How does an antibody grip a surface where greasy side chains are interspersed with charged and polar ones? That is the problem at this site on a DUF1831 domain-containing protein, where leucines, methionines and aromatic rings share helices, strands and loops with lysines, an arginine and an aspartate. Covering the nonpolar parts pays, but any polar group buried along the way needs a partner to replace the water it loses.

The target sequence: MTKIVVQGMNGEMSVDDDKIKIKHTAPLFPGKREVTLDIHSLQAVVYKKAHILITGFLKLVPKGDNPMLYQTASLHQMGKDELAIVLRAFENTNPKDAEHFYNYVVGRLNQIKAAENNQL

The starting antibody Fv: VH: QVQLQQSGPRLVRPSQTLSLTCAISGDSINAPRRIWSWIRQSPSRGLEWLGRTDLFKGWENDYAVSVKSRITVNPDTSRNQFTLQLNSVTPEDTALYYCARSLQINFDDIFDYWGQGTLVTVSS VL: QSALTQPASVSGSPGQSITISCTGTSSNIGGFGFVSWYQQHPDKAPKVLLYDVSKRLSGVSSRFSGSKSGNTASLTISGLQAEDQADYHCSSLNSSFLDVFGGGTKLTVL

A model of the two together, with the target as the first chain:
């Protein structure tokens, strides 16, 4: 099926079908260097596009969390977040890969929401 | 326009707690994307970043490994200031202490405003 | 010891170019690769000159330029002037998102 890989400054995020994997570089994440989750466990993805002067990020937001909190999040906090990767223009990140990942996961979330509404 | 004004004692005895205050004018401590740090300077070690506080879901801190067991950085939103507490000081903590701001424009900390500095001597 | 290694001193004559090195490891300069440079005149707080290796803050002379190769960053001052006599500090962000500084370099203008 589809596998999309995004390289960030502090790790890598990938999606294959409905399975998402996050790998972070040590040492901020002792004991957990890789996290695997299903898209069904998410309610949203927050994507801040990187610019030459501004670092971006991709943040996976599980059900029960509040996506609005990430509007003002510190980039240091995103760098420590086990469900986020930090993005920088021109270096470790192909901007098309991050945008492709975002669009794919959001598209799947919309399909899941539509299916859940039809069954309720 | 932004000014950081420091205050606190110049002499602290070994084993006591060093406490410094940084008062902010021309900015708000709880404005978004602000990071508030303490940095010290000695002739033998140069500049040494000690720690920071910033507001996310609540006030959160990061500390340098060398002082992590002894340091606390506390915001005080009602007074628009933040403090440094360094416990169990030794003569090796003698330094010129600075507070500094960085803006979260980049992932990097860019210390664009500094306090005037406070020379703290740790001595019997 | 400082996390980043700088020469203790550098000197040059007016009009010359000088370069100050800043060497770290794969955990900082060689890792994320952020580098900032600060100028500090006697009895003053440091003032940022460059960030993200080579980007100048508004109002900083184009005589100041920066570069990086591997674990080593460089600050170059061209057309050296008397007011450039100061201490210069490099900084980076390590893989734990903690700030690290160099030991500082004293620039003497002859």
């Amino acid at each position: 099926m589809t596998k999309i890989v995004v390289q960030g400054m502090n790790g890598e995020m990938s999606v294959d079908d409905d399975k998402i994997k996050i790998k972070h570089t040590a040492p901020l994440f002792p004991g957990k260097r890789e996290v695997t989750l299903d898209i069904h466990s998410l309610q949203a993805v927050v994507y801040k596009k990187a610019h030459i002067l501004i670092t971006g990020f991709l943040k996976l937001v599980p059900k029960g969390d509040n996506p609005m909190l990430y509007q003002t999040a510190s980039l240091h906090q995103m760098g420590k977040d086990e469900l986020a990767i930090v993005l920088r223009a021109f270096e470790n990140t192909n901007p098309k890969d991050a945008e492709h990942f975002y669009n794919y996961v959001v598209g799947r979330l919309n399909q899941i929401k539509a299916a859940e509404n039809n069954q309720l | 326009q932004v000014q950081l004004q420091q205050s606190g004692p110049r002499l602290v005895r070994p084993s006591q707690t060093l406490s410094l205050t940084c008062a902010i004018s021309g900015d708000s401590i709880n404005a978004p994307r602000r990071i508030w740090s303490w940095i010290r300077q000695s002739p033998s070690r140069g500049l040494e970043w000690l720690g920071r506080t910033d507001l996310f879901k609540g006030w959160e801190n990061d500390y340098a490994v060398s002082v992590k067991s002894r340091i606390t950085v506390n915001p005080d939103t009602s007074r628009n200031q933040f403090t440094l507490q360094l416990n169990s000081v030794t003569p090796e903590d003698t330094a010129l202490y600075y507070c500094a701001r960085s803006l979260q424009i980049n992932f990097d900390d860019i210390f664009d405003y500094w306090g005037q500095g406070t020379l703290v001597t740790v001595s019997s | 010891q400082s996390a980043l290694t700088q020469p203790a001193s550098v000197s040059g004559s007016p009009g010359q170019s000088i370069t100050i090195s800043c060497t770290g490891t794969s955990s900082n300069i060689g890792g994320f690769g952020f580098v900032s440079w600060y100028q500090q005149h006697p009895d003053k707080a440091p003032k940022v000159l460059l960030y993200d290796v080579s980007k100048r803050l508004s109002g900083v002379s184009s005589r100041f330029s920066g570069s990086k190769s591997g674990n080593t960053a460089s600050l170059t001052i061209s057309g050296l002037q008397a007011e450039d006599q100061a201490d210069y500090h490099c900084s980076s962000l390590n893989s734990s998102f903690l700030d690290v500084f160099g030991g500082g370099t004293k620039l003497t203008v002859l």

All structures and binding effects here are predicted by a model, and none comes from an experiment. Antibody residues are marked HC (heavy chain) or LC (light chain), and unmarked residues belong to the target. Numbering runs sequentially along each chain, without an antibody numbering scheme. Each round is compared with the running best, initially the starting design.

Round 1 pairs HC D54S with HC F56N in CDR-H2. The aspartate hydrogen-bonds to Q77, while the phenylalanine lies against Y70, A73 and Q77. The pair is predicted to bind worse and is dropped. No reliable pose emerges, so the new contacts are unknown. Losing the carboxylate, the ring or both could be responsible.

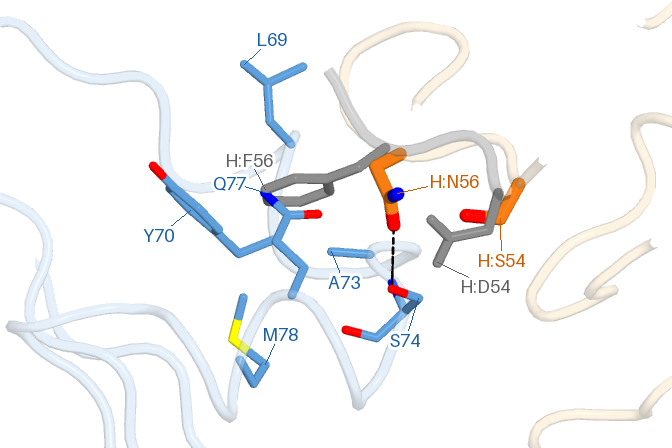
HC D54S and HC F56N near Y70, A73 and Q77, with old side chains in gray, new ones in orange and target residues in blue. In every panel, a dashed line is a polar contact in that particular model; the text counts only contacts that most of the models share.

Round 2 makes LC S95E and LC F97W in CDR-L3. The serine grazes A26 and P27, and the phenylalanine rests on L28 and G79. Predicted affinity increases, and both mutations enter the running best. The glutamate only brushes A26, but the tryptophan reaches M9, N10, L75, H76, G79, K80 and V86 and hydrogen-bonds to the G79 backbone. Elsewhere, HC D54 gains a hydrogen bond to H76 and HC F107 leaves L75. The indole, with its broad face and NH donor, is the likelier contributor, though neither mutation is tested alone.

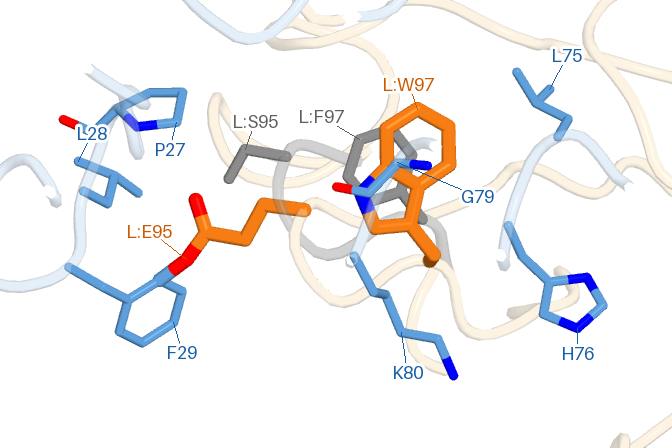
LC S95E and LC F97W with P27, L28, L75, H76, G79 and K80.

Round 3 tries HC D54R, replacing the aspartate that now hydrogen-bonds to both H76 and Q77. The calculation strongly disfavors it and yields no trustworthy pose. Arginine is much longer and opposite in charge, so it probably cannot reproduce those bonds, and nearby K80 may repel it.

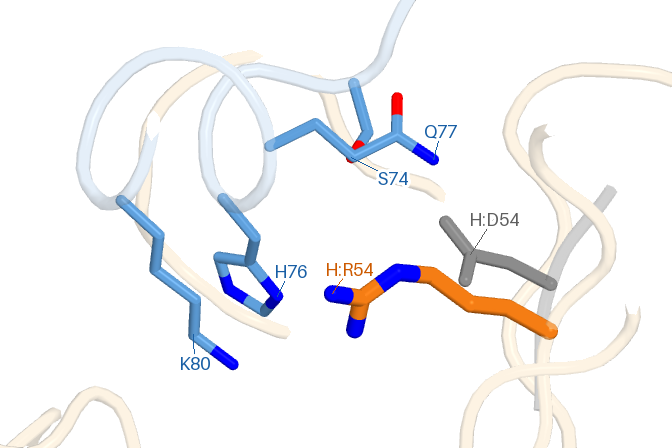
HC D54R beside S74, H76, Q77 and K80.

In round 4, HC Q104Y replaces a CDR-H3 glutamine that sits against S74 and L75. Predicted binding is about the same, so the glutamine stays. The tyrosine keeps the S74 contact and hydrogen-bonds to the T72 backbone, while LC F32 loses touch with N10. The gains and losses may simply cancel.

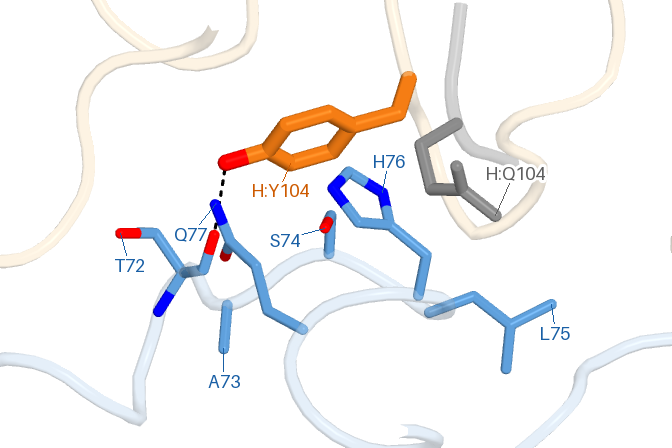
HC Q104Y along the target stretch from T72 to Q77.

Round 5 tests LC S26T in CDR-L1, where the serine has no lasting contact with the target. The mutation is predicted to be tolerated without benefit and is not kept. Threonine makes no lasting contact either, which likely explains the indifference, although LC F34 picks up T55.

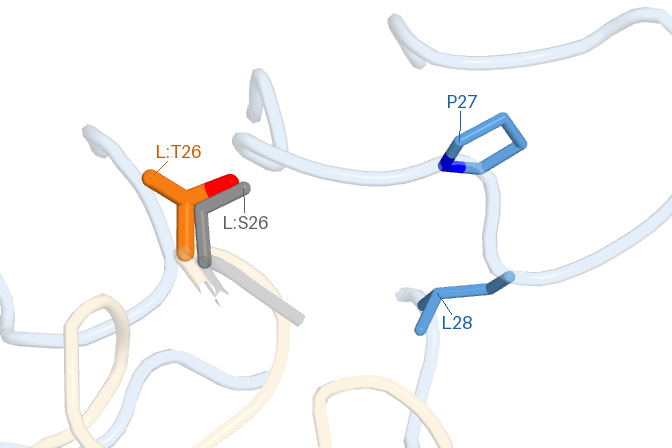
LC S26T with P27 and L28.

Round 6 brings HC F56T, at the ring that covers Y70, A73 and Q77. This design is predicted to bind far worse. Threonine still touches A73 and Q77 and adds a hydrogen bond to the S74 backbone, but it loses Y70. HC D54 also loses its bonds to H76 and Q77, and HC K57 its salt bridge to D65. The ring appears both to cover the helix and to position its polar neighbors.

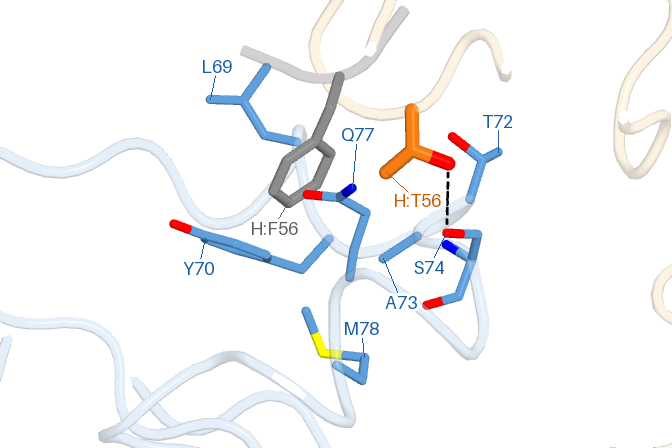
HC F56T among L69, Y70, A73, S74 and Q77.

Round 7 reverses a charge with LC E95K, at the glutamate that brushes A26. Predicted affinity is essentially unchanged, and the glutamate remains. The lysine finds no steady partner. Charge seems to matter little at this edge, which supports the idea that the tryptophan drives the gain in round 2.

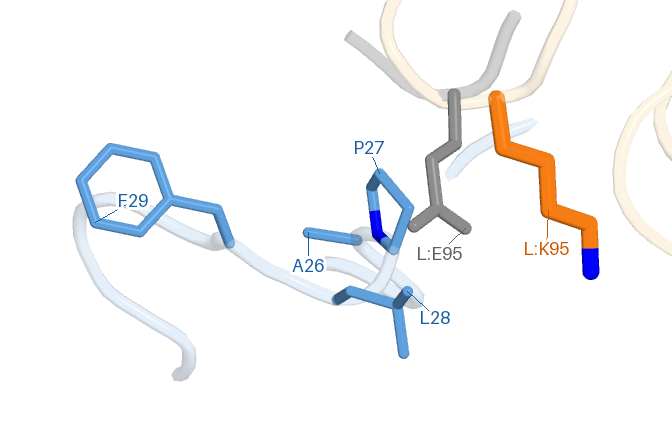
LC E95K near A26, P27, L28 and F29.

Round 8 introduces HC N106D in CDR-H3, where the asparagine hydrogen-bonds to T55 through its own backbone. The mutation is favored by the calculation and joins the running best. The aspartate has no steady contact itself, but neighboring HC F107 now settles against F57, S74 and L75. HC Q104 loses its packing on S74, and LC F32 its contact with N10. The benefit is plausibly indirect, coming from a loop that seats its phenylalanine better.

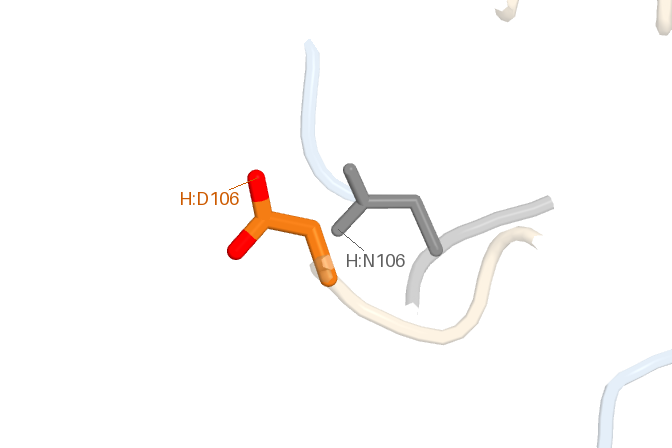
HC N106D, with the old binder laid onto the new pose and no target residue close enough to draw.

Round 9 makes LC W97H, at the tryptophan that spans M9, N10, L75, H76, G79, K80 and V86. Predicted affinity decreases sharply. Histidine retains only G79 and K80 and lacks the backbone hydrogen bond. The pose also shifts, bringing HC R33 near the like-charged K48 and breaking the bond between HC D54 and H76. A small, polar ring probably cannot fill the space that the indole occupies.

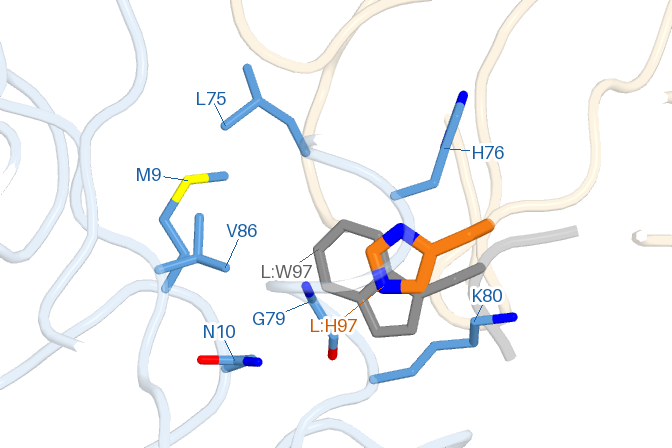
LC W97H with M9, N10, L75, H76, G79, K80 and V86.

Round 10 combines HC K57F and HC Q104W. The lysine forms a salt bridge with D65, lies along L69 and Y70, and hydrogen-bonds to Y70; the glutamine now only skims T72, A73 and S74. The combination is predicted to be severely damaging, and there is no dependable pose to inspect. Phenylalanine cannot supply the lysine's polar interactions, and tryptophan may crowd CDR-H3, but the two effects cannot be separated.

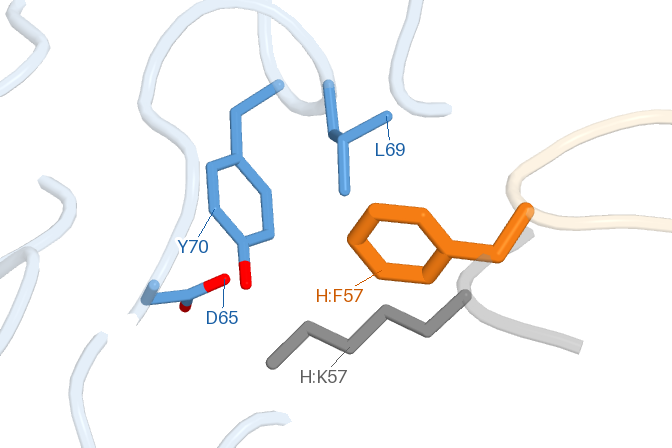
HC K57F next to D65, L69 and Y70.

Round 11 couples HC F107Y with LC E95P. The phenylalanine nestles among K48, T55, F57, S74, L75 and M78, while the glutamate just reaches A26. The pair underperforms in silico. Tyrosine makes only glancing contact with L53, I54, T55 and R88, and proline with A26 and L28. LC L93 also loses L75. The added hydroxyl may be costly to bury where the phenylalanine sat, though proline could also distort CDR-L3.

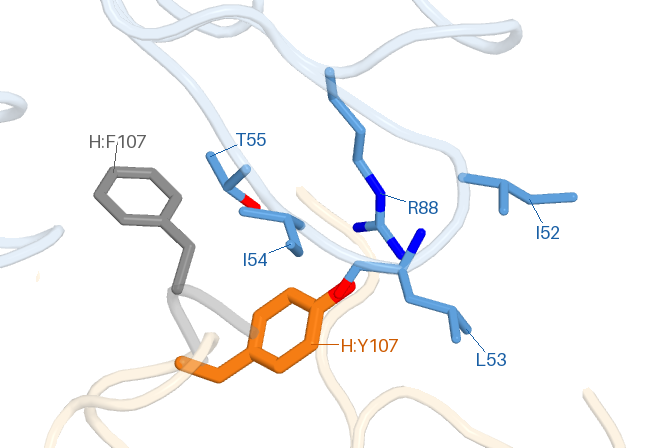
HC F107Y near L53, I54, T55 and R88, with the old binder laid onto the new pose.

In round 12 the mutations are HC D108Q and LC F34L. The aspartate lightly touches T55 and L75, and the CDR-L1 phenylalanine presses on M9, T55, L75 and R88. Together they are disfavored by the calculation. Glutamine holds no steady contact, leucine keeps only L75, and LC W97 loses M9. New hydrogen bonds from HC Q104 to the S74 backbone and from HC D109 to H76 evidently do not compensate. The missing ring is a plausible cause, but it is not isolated.

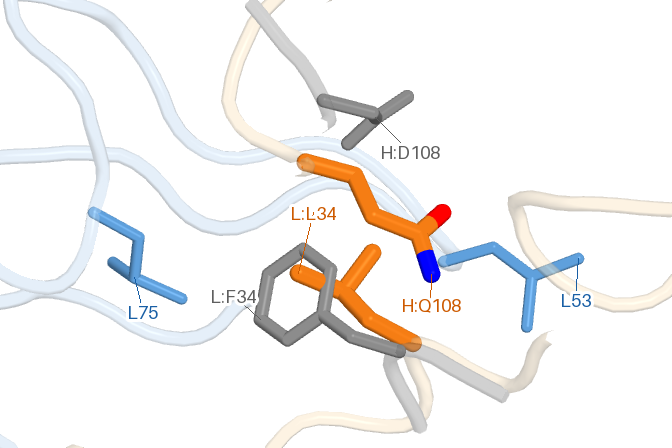
LC F34L and HC D108Q with L53 and L75, the old binder laid onto the new pose.

Round 13 changes that same aspartate beside T55 and L75 on its own, with HC D108L. This is predicted to be advantageous and is carried forward. Leucine touches those residues just as lightly, but HC D106 now forms a salt bridge with K48, and HC Q104 hydrogen-bonds to the T72 backbone. Removing one charge from a very acidic loop may let its other residues take up better positions. If glutamine offers similar relief in round 12, the accompanying mutation could have masked it.

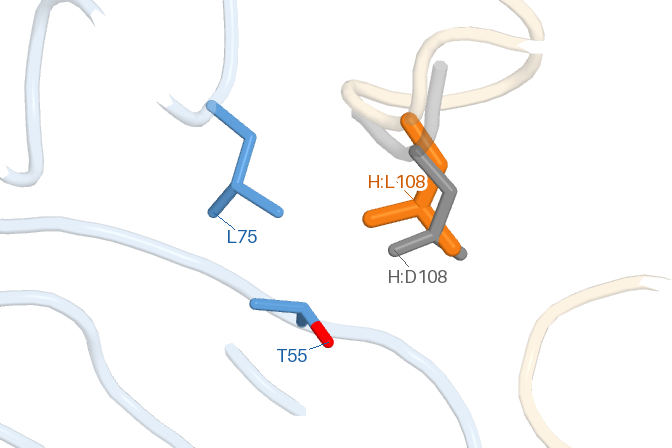
HC D108L beside T55 and L75.

Round 14 tests HC P32A, at a CDR-H1 proline that leans on T72. It is neutral in silico, and the proline is retained. Alanine gives up the contact, suggesting that this touch contributes little.

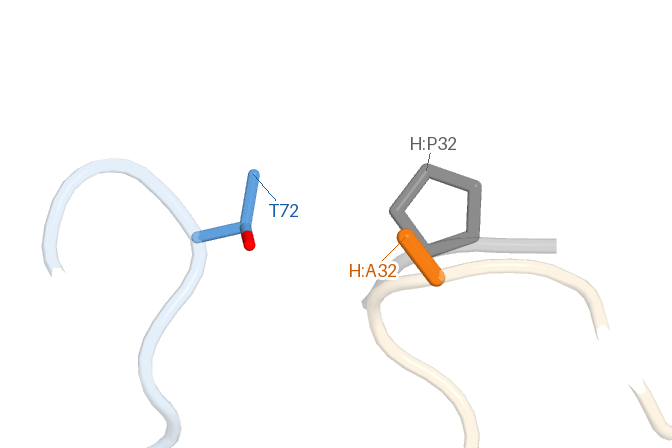
HC P32A with T72.

Round 15 joins HC F56Y to LC F34N. The HC ring now covers L69, Y70, A73 and Q77, and the LC ring M9, T55, L75 and R88. Predicted affinity decreases. Tyrosine keeps Y70 and Q77 and hydrogen-bonds to D81, but loses L69 and A73. Asparagine scarcely reaches L75, and LC K55 lets go of L53. Reduced nonpolar packing at either position could account for the result.

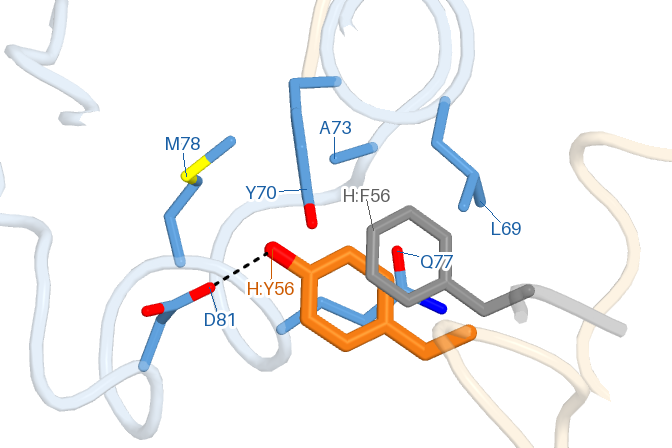
HC F56Y among L69, Y70, A73, Q77 and D81.

Round 16 applies HC D109K to a CDR-H3 aspartate in light contact with S74, L75 and H76. The design underperforms in silico by a wide margin. Lysine only grazes H76, while the salt bridge from HC D106 to K48, the bond from HC Q104 to T72 and the packing of LC F34 on T55 all disappear. The aspartate's slight contacts do not explain so large an effect. It may help shape the loop, and a positive charge may suit this lysine-bearing site poorly.

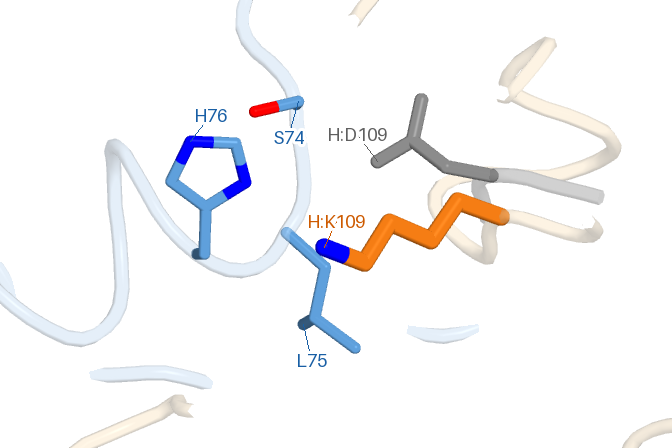
HC D109K near S74, L75 and H76.

Round 17 makes HC K57M, at the lysine that pairs with D65, lies along L69 and Y70, and hydrogen-bonds to Y70. It is predicted to bind worse, so the lysine stays. Methionine preserves the packing but makes neither polar interaction, and HC F56 slips off L69. Because the two side chains are similar in shape, the comparison suggests that the charged tip matters.

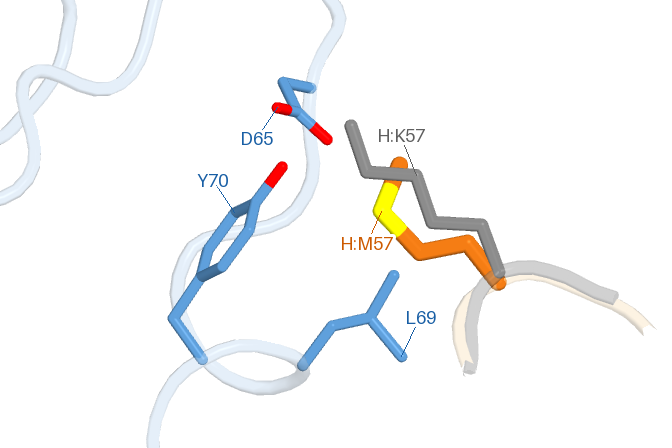
HC K57M with D65, L69 and Y70.

The overall best is the design from round 13, carrying HC N106D, HC D108L, LC S95E and LC F97W. It is predicted to bind far better than the starting antibody, and its interface is modelled with confidence.

Its sequence: VH: QVQLQQSGPRLVRPSQTLSLTCAISGDSINAPRRIWSWIRQSPSRGLEWLGRTDLFKGWENDYAVSVKSRITVNPDTSRNQFTLQLNSVTPEDTALYYCARSLQIDFLDIFDYWGQGTLVTVSS VL: QSALTQPASVSGSPGQSITISCTGTSSNIGGFGFVSWYQQHPDKAPKVLLYDVSKRLSGVSSRFSGSKSGNTASLTISGLQAEDQADYHCSSLNESWLDVFGGGTKLTVL

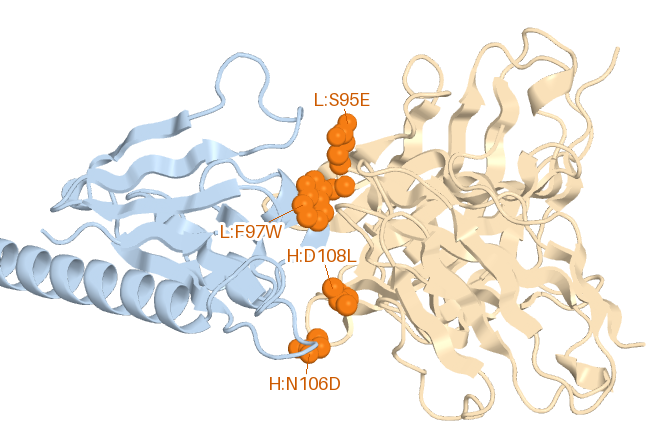
The whole final complex, with the target in pale blue, the binder in pale orange and side chains that differ from the start as orange spheres.

Against this target, the predictions favor aromatic anchors supported by well-placed charges. Tryptophan suits LC 97, where it spans the surface from M9 to V86 and bonds to the G79 backbone. Phenylalanine suits HC 56, over L69, Y70 and A73. It also appears preferable at HC 107 and LC 34 around L75, though that evidence comes from paired mutations. The favored polar partners are aspartate at HC 54 for H76 and Q77, lysine at HC 57 for D65, and aspartate at HC 106 for K48. Salt bridges from HC D62 to K80 and from LC D52 to R88 are present at both start and finish, but go untested.

Within CDR-H3, leucine at HC 108 and aspartate at HC 109 are favored despite little direct contact, probably because they influence how the loop sits. LC 26, LC 95, HC 32 and HC 104 each tolerate the single mutation tried there. The predictions argue against shrinking the aromatic anchors or making them more polar, removing the charge at HC 57, and putting a positive side chain at HC 54 or HC 109.